The target is a LuxR C-terminal-related transcriptional regulator from Escherichia.

Target sequence: MSNEQKTCYIRARIKEHDITAHAWISLSLTDAECDVLELLIKGYTVTQISRFRDRSPKTVSTQKYQIYKKLEIRNDTTFWLDFSLSPYVKIIFMHQNKSVNGVLPLHYK

Starting nanobody, numbered sequentially along the chain: QLQLVESGGGLVQAGGSMRLSCAASRNIGDYFAGWHRQAPGKQRELVAKIAGDYARYADSVKGRFTISRDNTKNTVYLQMNSLKVEDTAVYYCAAKSPSSTGYYWGQGTQVTVSS

The predicted pose of the binder on its target:
Amino acid sequence: MSNEQKTCYIRARIKEHDITAHAWISLSLTDAECDVLELLIKGYTVTQISRFRDRSPKTVSTQKYQIYKKLEIRNDTTFWLDFSLSPYVKIIFMHQNKSVNGVLPLHYK
Amino acid sequence: QLQLVESGGGLVQAGGSMRLSCAASRNIGDYFAGWHRQAPGKQRELVAKIAGDYARYADSVKGRFTISRDNTKNTVYLQMNSLKVEDTAVYYCAAKSPSSTGYYWGQGTQVTVSS
Repeated sequence: MSNEQKTCYIRARIKEHDITAHAWISLSLTDAECDVLELLIKGYTVTQISRFRDRSPKTVSTQKYQIYKKLEIRNDTTFWLDFSLSPYVKIIFMHQNKSVNGVLPLHYK
Repeated sequence: QLQLVESGGGLVQAGGSMRLSCAASRNIGDYFAGWHRQAPGKQRELVAKIAGDYARYADSVKGRFTISRDNTKNTVYLQMNSLKVEDTAVYYCAAKSPSSTGYYWGQGTQVTVSS
């Protein structure tokens, strides 16, 4: 059973809260979109992402816009709510000092 | 200023392994870091780069090389496995603040892979 290679998996450690986020995106994002999304989740700004990826801020902003459109994210202010509620996203938060069963996934998708 | 010093290079037979280290003169945990290489007569090329725990690799080394860092030691590593003669180059450590466009570079360490 081939994975479409466009299924995107993101793991992000949020050290300040001792939490690891795991996200599976069932939509076909491009490789660039998946990379940009991972960096957005890790808290990087468009400018920082552009510097890491060696792309213009305009290119990264366009990629961000496409991600938002595909995942039904309205804007930066609603990003986490919309991302967590997106029908295309399964996300789980795991706390390092708790068992996996102690983390309440926002969505079982 | 930030100083970067590479170590761990040398001669190794094809198929072997080697780990490069890049010691920073101060904390660079929030910096972007990377390894580049330059073979004789060729342009410097990216090998691997890392931001936080997010790593990307050149296609030619993917699956064989691993970039990592230990922020308690201000050190960035490149673990190189299944080495090929084509990996022969001077390897350079690079780092930059996410808020800047400039890179700091080390002086390089030679890696020579013999058949």

All structures and binding outcomes described here are computed predictions, not measurements.

If you try Y54L in the binder, what outcome for binding would you anticipate? A predicted decline. In the binder's CDR2 loop, Y54 hydrogen-bonds to target D35 and lies against D35, E38, L39, K42 and F52. Leucine is shorter and has no hydroxyl, and it reaches only E38, L39 and F52. The lost hydrogen bond and coverage probably explain the drop, and the starting nanobody remains the working design.

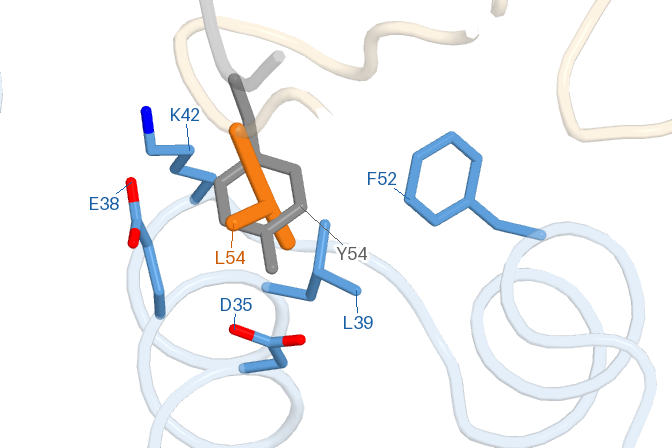
Binder swap Y54L beside target D35, E38, L39, K42 and F52, with the old side chain gray, the new one orange and target residues blue. Here and below, any dashes link polar atoms that lie close in one sampled model; the text follows the consensus of the predictions, so the two can differ.

Does combining A51V, S99N and S100T strengthen how the binder holds onto the target? No, predicted binding gets much weaker. Beforehand, binder A51 in CDR2 rests against target Y44 and F52, while in CDR3 the S99 backbone hydrogen-bonds to target R51 and S100 only grazes it. The variant cannot be placed reliably on the target, so its contacts offer no explanation. All three swaps are dropped.

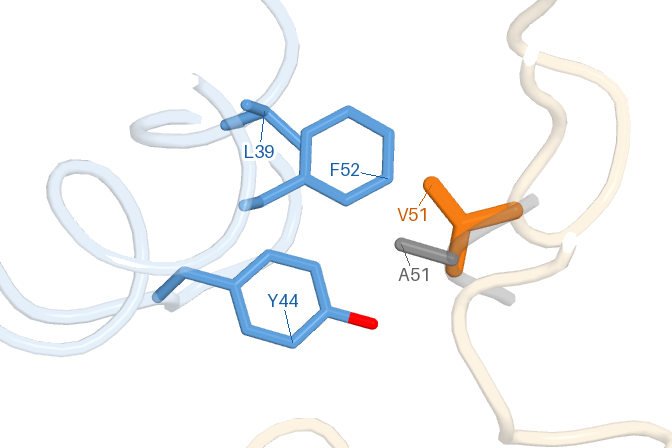
Binder swap A51V with target L39, Y44 and F52.

After Y103E, does the binder bind the target more or less avidly? More avidly, the prediction suggests. Binder Y103 in CDR3 hardly meets target D54, and the glutamate finds no lasting partner. Elsewhere in the loop, however, the backbones of S97 and S100 gain hydrogen bonds to target R51. The benefit may therefore be indirect, arising from how the loop settles. Y103E joins the working design.

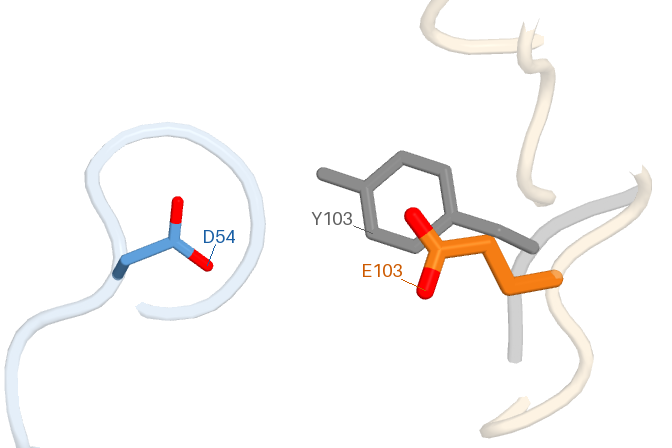
Binder swap Y103E with target D54.

Would ordering A51V, P98I and S99E together give you a better binder than you have now? No, a worse one is predicted. Binder V51 still meets target Y44 and F52, I98 touches target Q48 and bonds through its backbone to R51, and E99 adds a hydrogen bond to Q48. But binder F32 and G52 lose contact with target Y44, and binder Y54 leaves target K42. Those losses may outweigh the local gains, and the swaps are set aside.

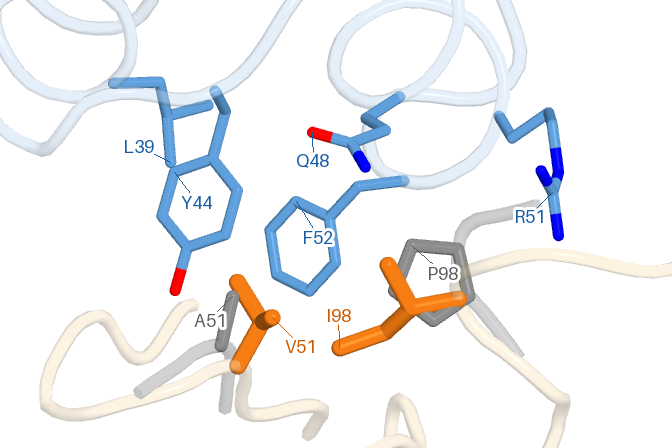
Binder swaps A51V and P98I with target L39, Y44, Q48, R51 and F52.

What would you anticipate for binding if you try G52E, Y54L and K96E together? A predicted improvement. Binder E52 trades glycine's backbone hydrogen bond to target Y44 for a salt bridge with K42, while binder L54 lies against target D35, E38 and L39. In CDR3, K96 touches target R51, bonds to its backbone and pairs with D54; E96 instead forms a salt bridge with R51.

Binder K49 takes over the links to target D54 and the R51 backbone, although binder R56 loses its salt bridge to target D35 and binder D53 comes near the like-charged target E38. Matching acids to the target's basic side chains plausibly drives the gain, but this round isolates no swap. All three are carried forward, including Y54L, which fares worse alone.

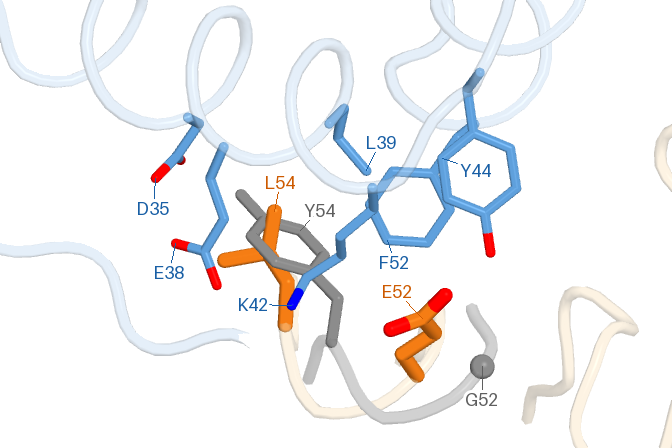
Binder swaps Y54L and G52E with target D35, E38, L39, K42, Y44 and F52.

Does pairing F32Y with A51L strengthen the binder's hold? No, modelled binding gets far weaker. Binder F32 in CDR1 nestles against target Y44, Q48 and F52. As tyrosine it leaves the aromatic rings, hydrogen-bonding to the Q48 backbone and leaning on target R51. Binder L51 keeps alanine's partners, target Y44 and F52, which also gain contacts from binder E52 and L54, respectively. Extra bulk may distort the fit despite these additions. Neither swap is kept.

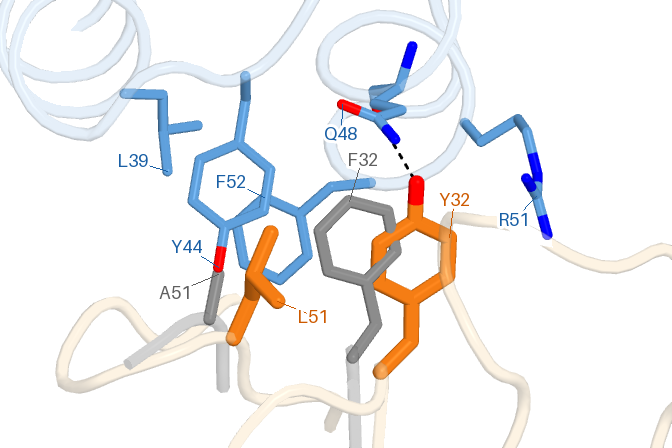
Binder swaps F32Y and A51L with target L39, Y44, Q48, R51 and F52.

With R56K in place, does the binder bind more or less avidly? Less avidly, by the prediction. In the working design, R56 in CDR2 lies along target F52 and R53, hydrogen-bonds to the F52 backbone and forms a salt bridge with D54. Lysine preserves the packing but neither polar link. Positive charge alone seems insufficient here, probably because arginine's broad guanidinium group reaches farther and donates hydrogen bonds in several directions. R56 stays.

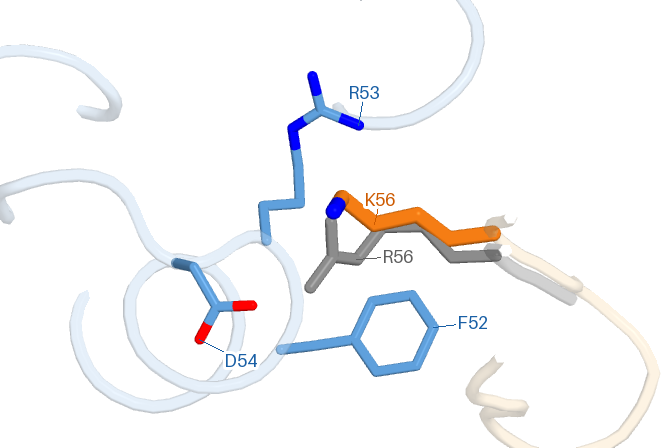
Binder swap R56K with target F52, R53 and D54.

Would ordering D53W give you a better binder? No, it is expected to be much worse. Binder D53 in CDR2 forms salt bridges with target R11 and K42, despite sitting near the acidic E38. Tryptophan removes that like-charge pairing but gives up the bridges, resting on target R11 and A12 instead. New links from binder D30, A51 and E52 to target K15, K42 and R13, respectively, apparently cannot compensate. The working design keeps D53.

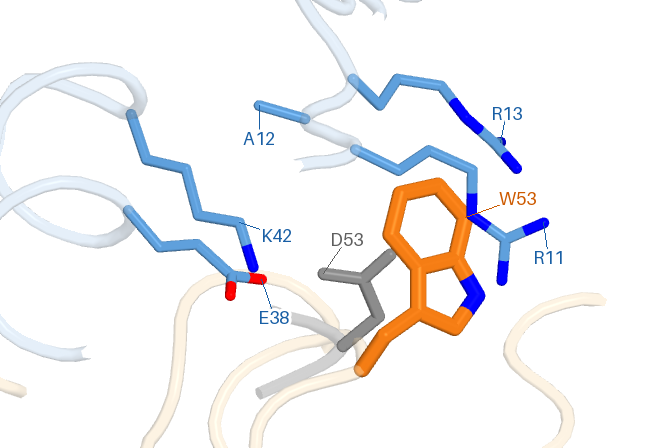
Binder swap D53W with target R11, A12, R13, E38 and K42.

If you try A51G, L54I and R56G, what outcome would you anticipate? A steep decline in predicted binding. These CDR2 positions normally cover a broad patch: A51 meets target Y44 and F52, L54 meets target D35, E38 and L39, and R56 meets target F52, R53 and D54. No dependable bound arrangement emerges for the variant. Glycines remove side chains and can loosen a loop, but that explanation remains an inference. The set is discarded.

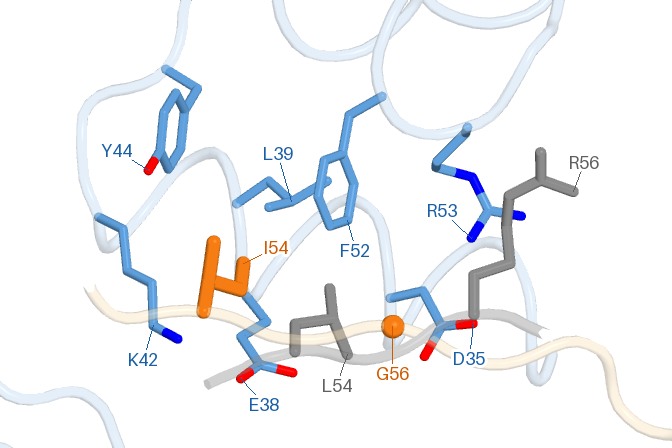
Binder swaps L54I and R56G with target D35, E38, L39, K42, Y44, F52 and R53.

Do G29E and S97D strengthen how the binder holds onto the target? Yes, they strengthen predicted binding. In CDR1, binder G29 has no consistent partner, whereas E29 forms a salt bridge with target K15. In CDR3, D97 retains serine's backbone hydrogen bond to target R51. The new charge pair is a plausible reason, though the round does not separate the two swaps. Both enter the working design.

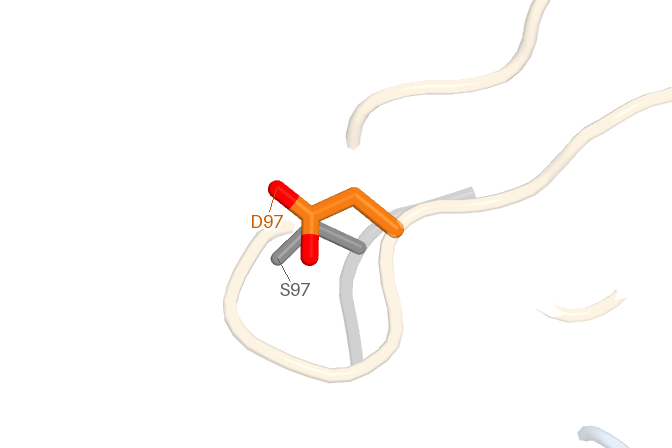
Binder swap S97D, with no target residue near enough to be drawn.

After A51G and L54I, is the target bound more or less avidly? Far less avidly, according to the computation. Binder A51 sits against target F52, while glycine only brushes Y44 and F52. Binder I54 keeps leucine's contacts with target E38 and L39 but exchanges D35 for F52. Binder E52 also loses its packing and salt bridge with target K42, suggesting that small changes of shape can unsettle neighbors in CDR2. The working design is unchanged.

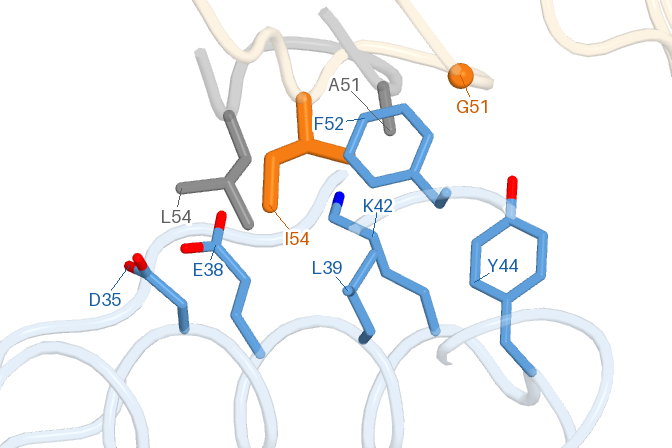
Binder swaps L54I and A51G with target D35, E38, L39, K42, Y44 and F52.

Would ordering F32I with E52D improve on the binder you have now? No, the prediction is a far worse binder. Binder I32 keeps target Y44 and F52 but loses Q48. The shorter D52 still pairs with target K42, yet its charge now sits near target E38. Binder D53 also loses its bridge to target R11, while E96 loses its packing and D97 its backbone bond with target R51. Poorer fit and repulsion may both contribute, and neither swap goes forward.

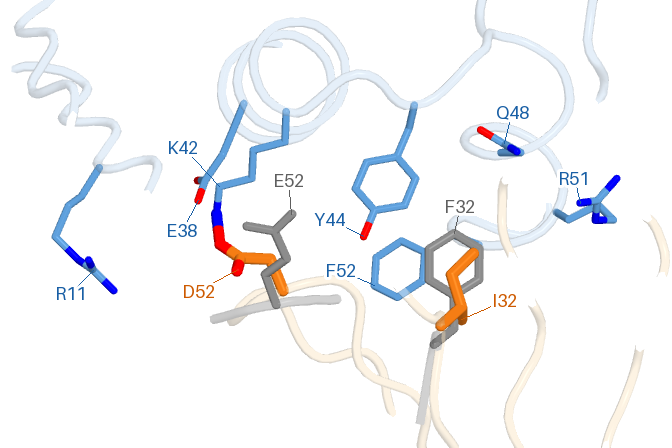
Binder swaps F32I and E52D with target R11, E38, K42, Y44, Q48, R51 and F52.

What outcome would you anticipate from R56K together with E96D? A decline in computed binding. Binder K56 still lies on target F52 and R53, but lacks arginine's hydrogen bonds to their backbones and its bridge to D54. Binder D96 keeps the salt bridge to target R51 without glutamate's packing. Both swaps preserve charge, so reach and shape probably matter, as the earlier round with R56K alone also suggests. Both are left behind.

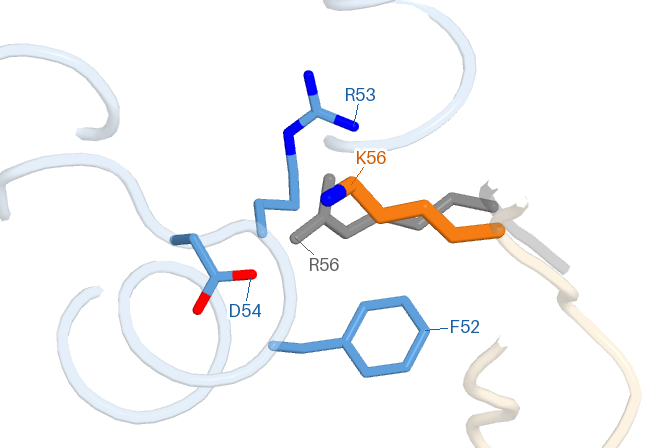
Binder swap R56K with target F52, R53 and D54.

Does the combination of E29W, R56L and S100W strengthen the binder's grip? No, binding is predicted to weaken. Binder W29 forfeits the salt bridge to target K15, L56 retains only the packing on target F52 and R53, and W100 skims target R51 where serine makes a backbone hydrogen bond. Binder K49 also loses its bridge to target D54, and binder E96 and D97 lose contacts with R51. Hydrophobic groups seem poor substitutes for these polar links, and none is adopted.

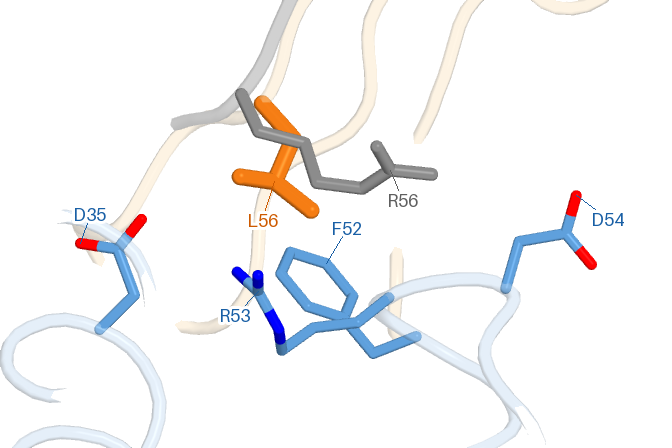
Binder swap R56L with target D35, F52, R53 and D54.

After F32L, R56K and P98A, does the binder bind more or less avidly? Much less avidly, the modelling suggests. The swaps replace the binder's ring against target Y44, Q48 and F52, its arginine along target F52 to D54, and its proline against target Y44 and Q48. The resulting complex is too uncertain to read contacts from. R56K is already unfavorable alone, but each swap's share here is unknown. The working design stands.

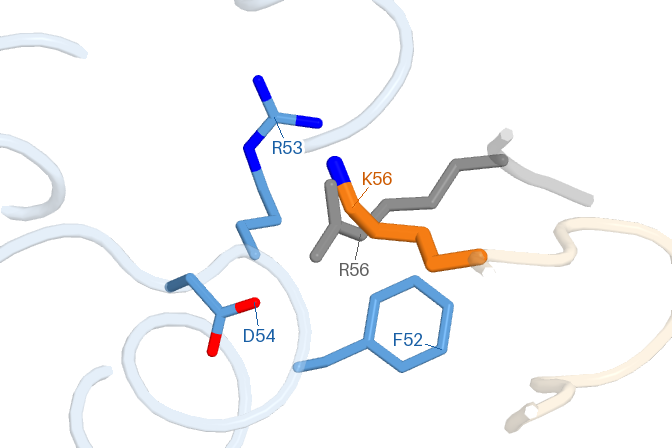
Binder swap R56K with target F52, R53 and D54.

Would ordering P98H give you a better binder than the working design? No, a worse one is expected. Binder P98 in CDR3 rests on target Y44 and Q48, and its backbone hydrogen-bonds to Q48 and R51. Histidine keeps all but the packing on Q48. Binder E52 gains a hydrogen bond to target Y44, while binder S100 loses its backbone bond to target R51. Proline's compact, rigid ring may help shape the loop, and it stays.

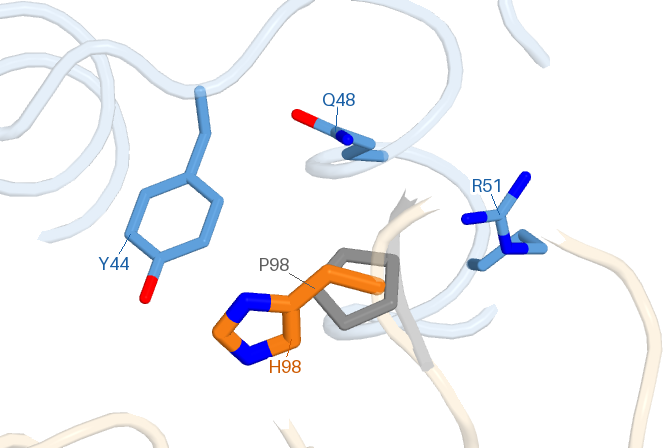
Binder swap P98H with target Y44, Q48 and R51.

The best design overall carries G29E, G52E, Y54L, K96E, S97D and Y103E. It is predicted to bind far better than the starting nanobody, with a confidently modelled interface.

Final sequence: QLQLVESGGGLVQAGGSMRLSCAASRNIEDYFAGWHRQAPGKQRELVAKIAEDLARYADSVKGRFTISRDNTKNTVYLQMNSLKVEDTAVYYCAAEDPSSTGEYWGQGTQVTVSS

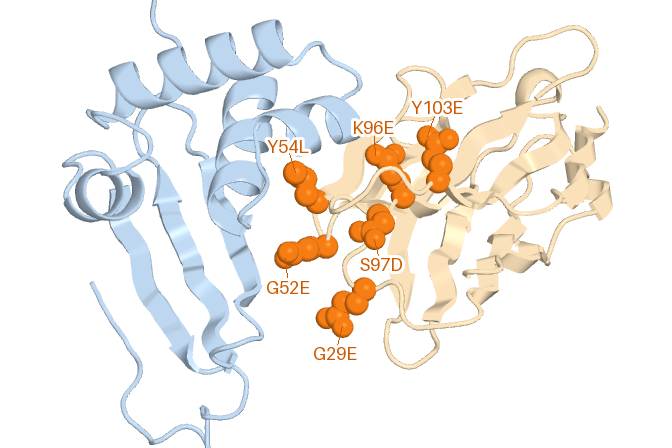
The whole final complex, with the target pale blue, the binder pale orange and side chains that differ from the start as orange spheres.

The predictions favor a binder that offers acids to this target's basic residues: E29 and D30 for target K15, E52 for target K42, D53 for target R11 and K42, and E96 for target R51. They also favor glutamate over tyrosine at binder position 103, apparently indirectly. Positive charge has its place too, with binder K49 and R56 engaging target D54 and the nearby backbone, and arginine preferred to lysine at 56.

Around target Y44, Q48 and F52, the favored binder residues are phenylalanine at 32, a small alanine at 51 and proline at 98. Binder L54 covers target D35, E38 and L39, while the backbones of binder D97, P98 and S100 hold target R51.

The predictions argue against trading charged partners for bulky hydrophobic groups, and against assuming that a shorter side chain of the same charge will do. Every variant that resizes binder A51 or replaces F32 also fares worse, although those swaps always come with others, so their individual costs remain uncertain.